User: How does this starting minibinder sit on its target, a SprT-like domain-containing protein from Chloroflexota?

Starting design: MRRREEEEDDEEEERYREEDAEINRRAEPEVEEFQREMAGLSPEEFRRVLALWARAEEAGGAAGPPRYVGYRVPFSIPPPPR

Target: MQSPAGGWLSISSERGDDWLAEQLENLWEDRFQDTPRVNNVEIYFARPWKTRLGVISLIGNGHQTSIRINSLLCDSQVPDEICIVTVAHELVHYAHGFGSPLPRKFAHPHQGNVVSRELVLRGLSRELQYYRDWIADNWYPFYYSQMGHRRGRGHLRDVHRQPHARSAACHT

Computed backbone of the complex, before any changes:
């Protein structure tokens, strides 16, 4: 364990891309075993967004799926459940053929609450309920408090360097 | 009446939505063709086809445009309450 002055302990109180990748692996193994991983999948904290928690993209002629997570979720003030539900949401898209090479199961990625139903079926109903409650009460006050300090606009494209670009937007 | 920073945030959010929609619209025909070509493949066959395409791309260079460049699916939350 590094020294407290190094900023990797509770002093920093932030998540990194390695933790995020660990959550993806855990979710895939625990809840998405029936979903084949058919291409290379990268996940990382990308940039802040006001009304968007993540984006899944299929790139590189289908060789690569990129899962970009809102960099404000690096902050430990955001409960783990928010990150976990966000990653699980993107895995549901992957399983449904959106942002992945798998066959599309639906005409549109969010039709008819299909993602929420899938999360409940996969045993994530507690996390989903916590997510809904926390977002309803806390997300926008948190967003405004953070963006007032950082001036983080959509022009944080400076972290666009590569699909696997690490969480430069997470303040490191 | 909003603060200037909130108006800039709203404009930036709209630009994201427009960019995503444009990228997806351009990619949709190739995504649909890809899905048709891959229909019925087992996961192993799928991986093999993707591996062959990667090798052909390396060997042949610009054999054709990328099929899935920039296709995006956002996870959005409800707008702020009044």
């Amino acid at each position: 364990m590094q020294s407290p002055a190094g900023g990797w302990l509770s002093i920093s109180s932030e998540r990194g891309d390695d933790w995020l990748a660990e959550q993806l692996e855990n979710l895939w193994e625990d809840r998405f075993q029936d979903t084949p991983r058919v291409n290379n999948v990268e996940i990382y904290f990308a940039r802040p967004w006001k009304t968007r928690l993540g984006v899944i993209s299929l790139i590189g002629n289908g060789h690569q799926t990129s899962i970009r997570i809102n960099s404000l979720l690096c902050d430990s003030q955001v409960p783990d459940e928010i990150c976990i539900v966000t990653v699980a949401h993107e895995l549901v898209h992957y399983a449904h053929g959106f942002g992945s090479p798998l066959p599309r199961k639906f005409a549109h990625p969010h039709q008819g609450n299909v993602v929420s139903r899938e999360l409940v079926l996969r045993g994530l109903s507690r996390e989903l309920q916590y997510y809904r409650d926390w977002i309803a009460d806390n997300w926008y006050p948190f967003y405004y408090s953070q963006m007032g300090h950082r001036r983080g606009r959509g022009h944080l494209r400076d972290v666009h360097r590569q699909p696997h670009a690490r969480s430069a937007a997470c303040h490191t | 009446m909003r603060r200037r920073e909130e108006e800039e945030d709203d404009e930036e959010e709209e630009r994201y939505r427009e960019e995503d929609a444009e990228i997806n619209r351009r990619a949709e025909p190739e995504v649909e063709e890809f899905q048709r070509e891959m229909a019925g493949l087992s996961p192993e066959e799928f991986r093999r086809v993707l591996a062959l395409w990667a090798r052909a791309e390396e060997a042949g260079g610009a054999a054709g445009p990328p099929r899935y460049v920039g296709y995006r699916v956002p996870f959005s939350i409800p707008p702020p309450p009044r």

Model: A binder strand pairs with the target's backbone between Leu53 and Leu58, with binder Val73, Phe75 and Ile77 settling against largely hydrophobic surfaces. Acidic residues on the binder's first helix meet target Arg47, Lys50 and Arg52, while its second helix rests on target Val38 and Pro101. All structures and outcomes here come from computation, not experiment.

User: What does Asp20Gly + Pro43Lys + Pro78Asp do?

Model: This design is expected to be a weaker binder than the start. Originally, Asp20 forms a salt bridge with target Arg52, Pro43 touches target Pro36, and Pro78's backbone hydrogen-bonds to target Tyr140. The variant cannot be placed reliably, so its contacts offer no explanation.

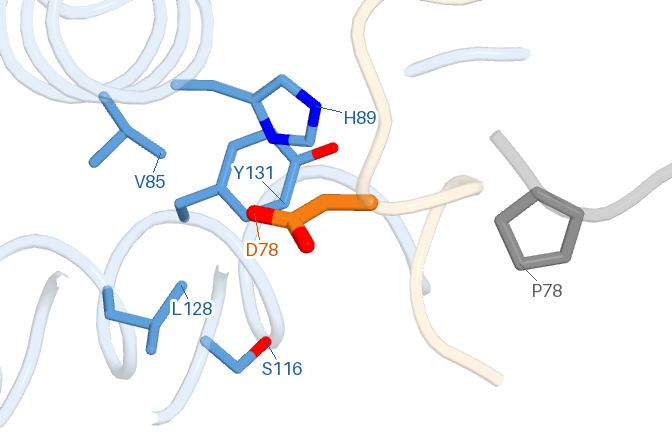
Pro78Asp, overlaid on the earlier pose near target Val85, His89 and Tyr131, with the old side chain gray, the new orange and target residues blue. These views use one predicted model apiece and draw its polar contacts as dashes; the description keeps to bonds found in a majority of the models.

User: And Glu13Met + Glu57Arg?

Model: Again a weaker binder is expected, so the start stays. Glu13 hydrogen-bonds to target Lys50 and Thr51, and Glu57 to target Asn61. Losing those bonds may matter, but the new pose is too uncertain to tell.

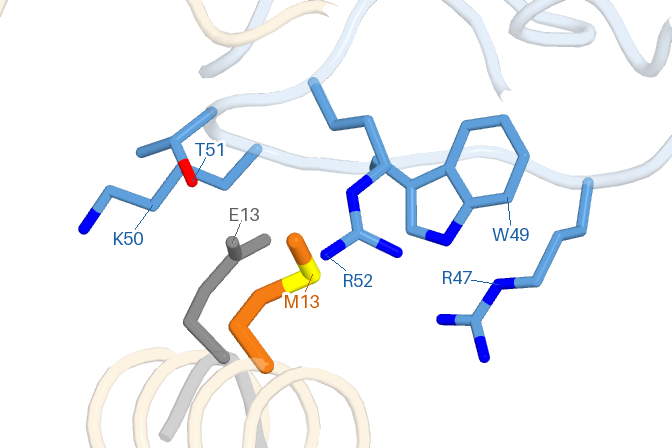
Glu13Met beside target Trp49, Lys50 and Thr51.

User: What about Ala63Thr + Ser76Glu?

Model: It is expected to be a stronger binder and becomes the best design so far. Ser76 only grazes the target, whereas Glu76 forms a salt bridge with target Arg52. Binder position 63 makes no lasting contact either way, so the charge pair is the likelier, though unisolated, cause.

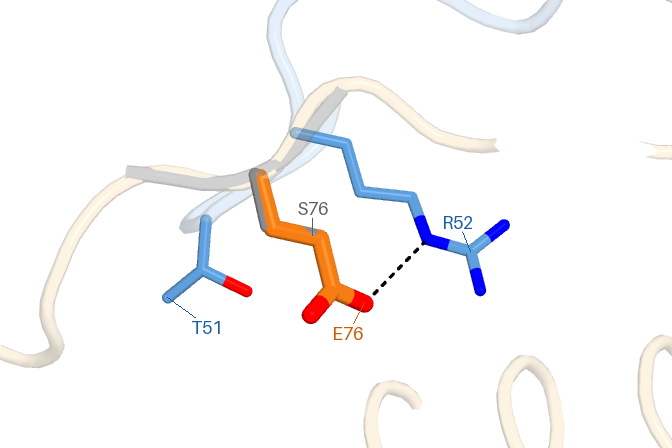
Ser76Glu beside target Thr51 and Arg52.

User: Building on that, Val69Ile + Glu76Ile?

Model: The expectation is a weaker binder, and neither mutation stays. Val69 packs against target Leu58 and Asn61 and makes backbone hydrogen bonds nearby, while Ile69 hardly engages. Ile76 still touches target Arg52 but cannot complement its charge.

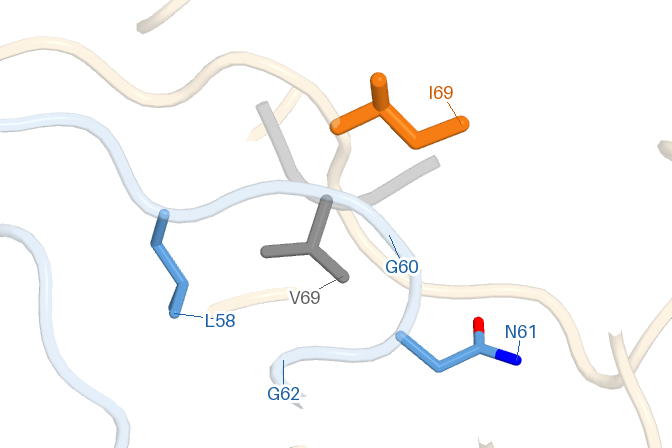
Val69Ile near target Leu58, Gly60 and Asn61.

User: How does Arg17Lys + Phe75Arg fare?

Model: It is set aside as an expected weaker binder. Binder position 17 only brushes the target in both forms. Arg75 keeps the backbone pairing and hydrogen-bonds to target Tyr131, but loses the ring's packing against target Leu53 and Thr86. A flexible, charged chain probably fits this pocket poorly.

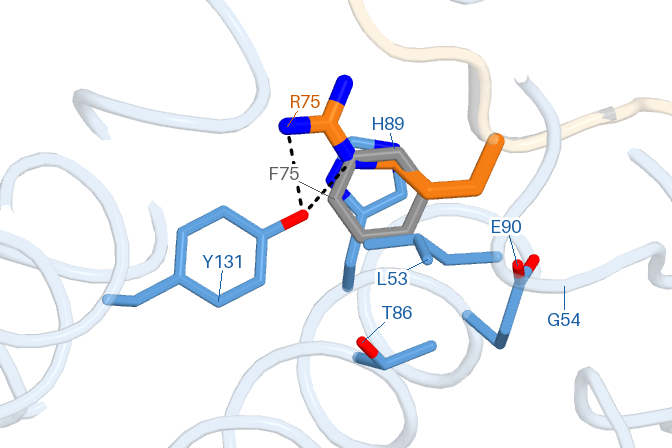
Phe75Arg among target Leu53, Thr86, His89 and Tyr131.

User: What happens with Glu13Asp + Gly70Glu?

Model: A stronger binder is expected, making this the best design so far. The shorter Asp13 keeps a hydrogen bond to target Thr51 but releases target Lys50. Gly70 offers only backbone pairing with target Leu58; Glu70 instead hydrogen-bonds to target Ser57 and forms a salt bridge with target Arg68. Either mutation could be responsible.

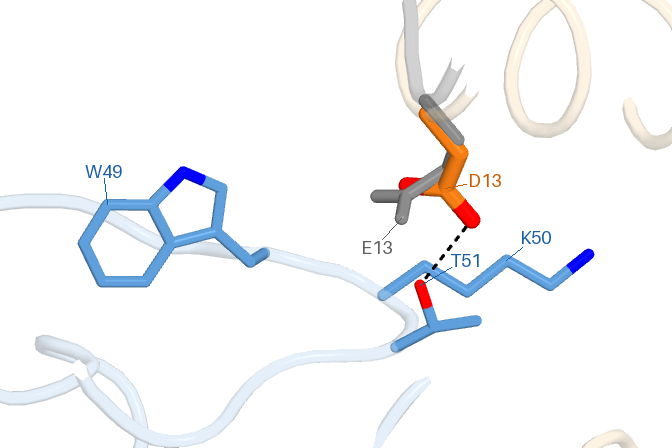
Glu13Asp beside target Trp49, Lys50 and Thr51.

User: And Glu28Trp + Pro80Tyr?

Model: That pair is expected to give a weaker binder and is dropped. Trp28 lies against target Arg104 without Glu28's salt bridge, and binder Tyr71 loses its hydrogen bond to that arginine. Tyr80 touches target Tyr140 just as proline does, so the polar losses may be the cost.

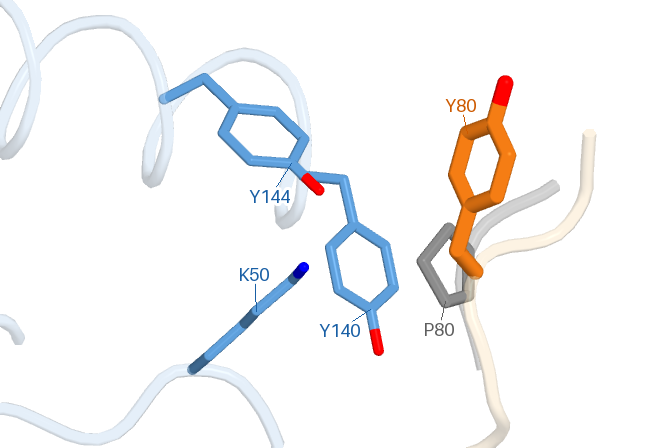
Pro80Tyr near target Lys50, Tyr140 and Tyr144.

User: What of Phe46Tyr + Phe75His?

Model: Expected binding is about the same, so the best design so far stands. Tyr46 retains target Val38 but loses target Pro101. His75 gives up packing against target Leu53 while hydrogen-bonding to target Glu90 and Tyr131. A polar ring seems tolerable here, though the mutations could be offsetting each other.

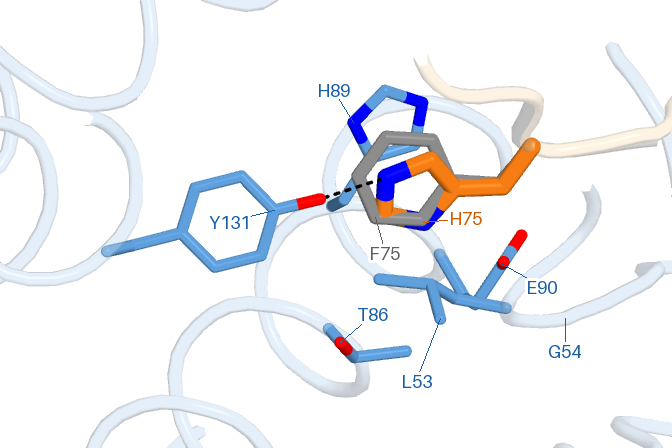
Phe75His among target Leu53, His89, Glu90 and Tyr131.

User: How about Arg47Phe + Tyr68Thr + Pro78Trp?

Model: This is expected to be a weaker binder, and nothing carries forward. Phe47 cannot make arginine's hydrogen bond to the backbone of target Arg37. Thr68 loses most of tyrosine's hold on target Leu58 through Gly62, and Trp78 loses the backbone bond to target Tyr140. Any of these could contribute.

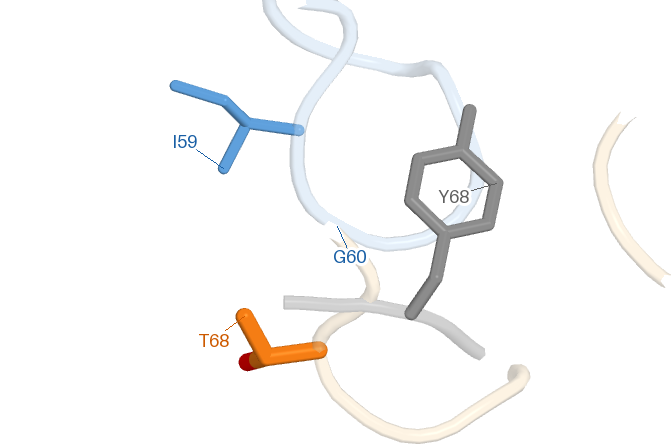
Tyr68Thr near target Ile59 and Gly60, with the old binder overlaid on the new pose.

User: What does Arg72Leu + Phe75Leu give?

Model: An expected weaker binder, also discarded. Leu72 keeps contact with target Val55 and removes a positive charge near target Arg68, which looks helpful. However, Leu75 no longer reaches target Tyr131, suggesting that the lost ring outweighs any relief.

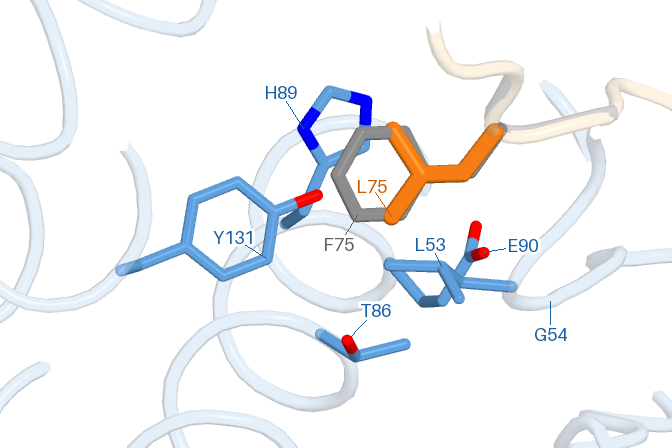
Phe75Leu among target Leu53, Thr86, His89 and Tyr131.

User: And Glu28Arg + Glu70Asp?

Model: Compared with the best design so far, it is expected to be a weaker binder and is not kept. Arg28 reverses the charge that paired with target Arg104. Asp70 touches target Ile59 instead of Ser57 and Arg68, perhaps because it is too short to reach them.

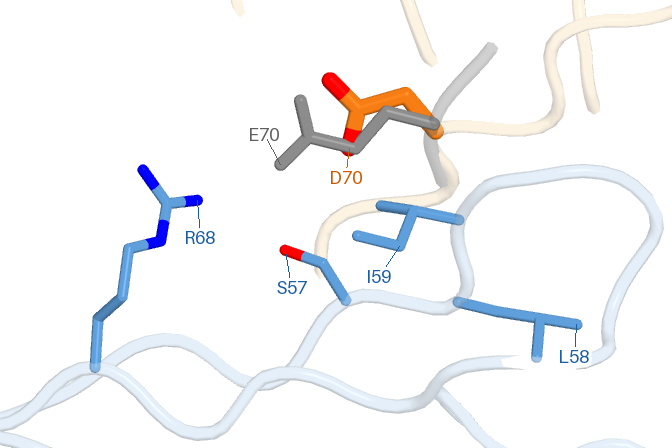
Glu70Asp near target Ser57, Ile59 and Arg68.

User: What about Glu5Asp + Phe46Met?

Model: These are expected to make a stronger binder, and both carry forward. Binder position 5 goes from a glancing contact to no steady one. Flexible Met46 keeps target Val38 and trades target Pro101 for Leu102, while binder Phe34 gains target Leu58. Improved hydrophobic fit is plausible, but the contacts do not settle it.

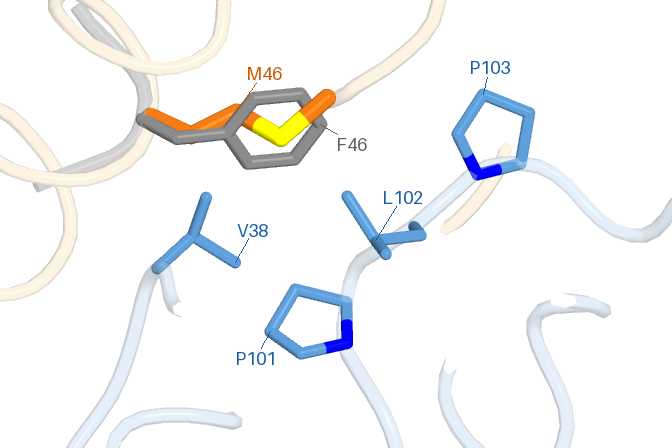
Phe46Met beside target Val38, Pro101 and Leu102.

User: How does Asp5Glu + Glu70Pro compare?

Model: It is expected to be a comparable binder, so Asp5 and Glu70 remain. Glu5 gains a salt bridge with target Arg151, while Pro70 gives up target Ser57 and Arg68. The gain and loss may cancel.

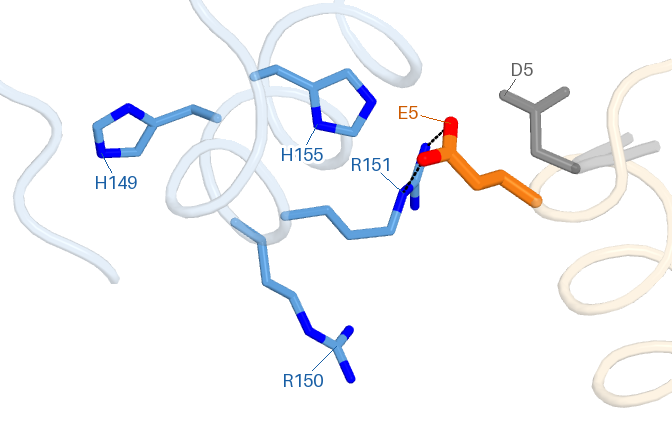
Asp5Glu near target His149, Arg150 and Arg151.

User: And Glu8Ala + Tyr68Pro + Val69Phe?

Model: Expected to be a stronger binder, this becomes the best design so far. Val69 by now only skims the target, whereas Phe69 packs against target Leu58 and Asn61 and takes over Tyr68's backbone pairing with target Gly60. Pro68 rests on that glycine, and Ala8 just brushes target Arg151. A better-seated loop may be the reason, even though binder Glu28 loses its salt bridge.

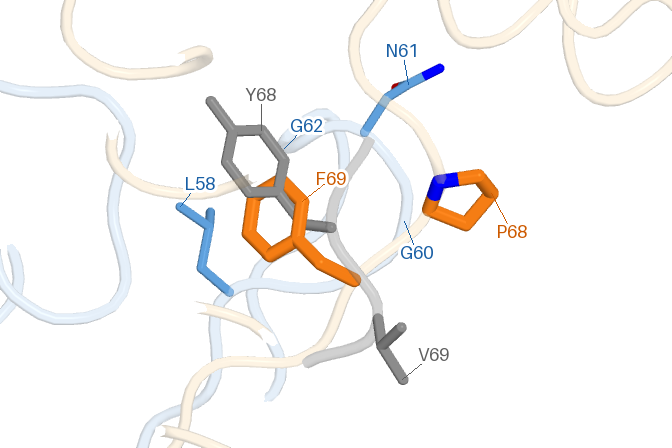
Val69Phe and Tyr68Pro beside target Leu58, Gly60 and Asn61.

User: What does Phe34Leu + Glu37Tyr do?

Model: It yields an expected weaker binder and is dropped. Phe34 spans target Leu58, Asn61, Gly62 and Pro101, but the smaller Leu34 holds only the proline. Binder position 37 has no stable contact either way, which points toward the lost ring without proving it.

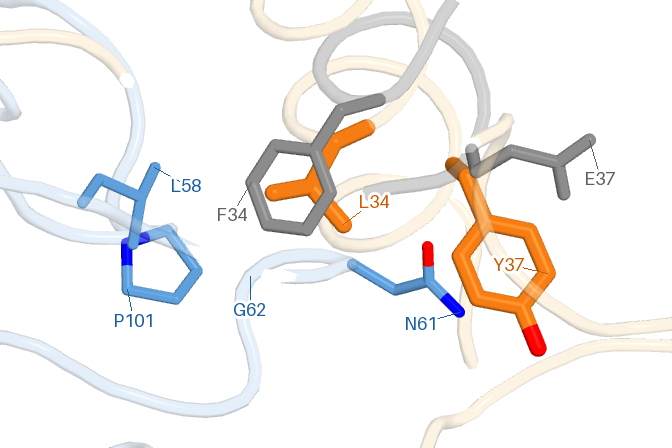
Phe34Leu and Glu37Tyr with target Leu58, Asn61, Gly62 and Pro101.

User: Which design is best overall, and what does this target want?

Model: The best carries Glu5Asp + Glu8Ala + Glu13Asp + Phe46Met + Ala63Thr + Tyr68Pro + Val69Phe + Gly70Glu + Ser76Glu. It is expected to be a far stronger binder than the start, with a confidently modelled interface.

Its sequence: MRRRDEEADDEEDERYREEDAEINRRAEPEVEEFQREMAGLSPEEMRRVLALWARAEEAGGATGPPRPFEYRVPFEIPPPPR

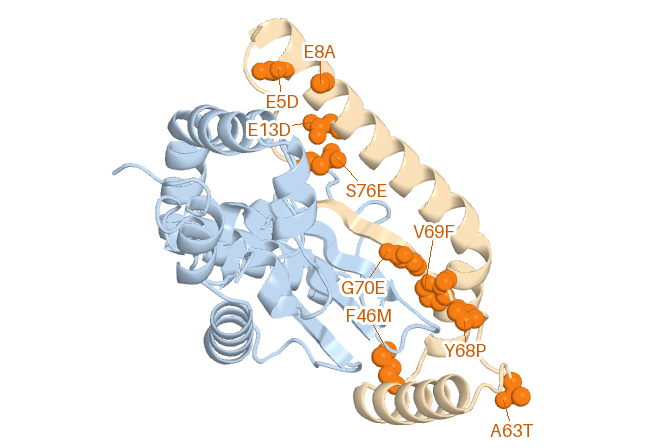
The whole final complex, with the target pale blue, the binder pale orange and side chains that differ from the start as orange spheres.

The predictions favor a backbone-paired binder strand with a ring at position 75, against target His89 and Tyr131: phenylalanine, or possibly histidine. Binder Val73 and Ile77 add hydrophobic packing, though neither is varied. Binder Phe34 and Phe69 cover target Leu58 and Asn61, and Met46 lies on target Val38 and Pro101.

Around this core, they favor acids facing the target's positive charges: binder Glu76 and Asp20 at target Arg52, binder Glu70 at target Arg68, and other first-helix acids at target Arg47, Lys50 and Arg151.

In the binder, they disfavor arginine or leucine at 75, leucine at 34, and shortening Glu70 or removing the charge at 76. Each of those comes alongside another mutation, so these preferences remain inferences.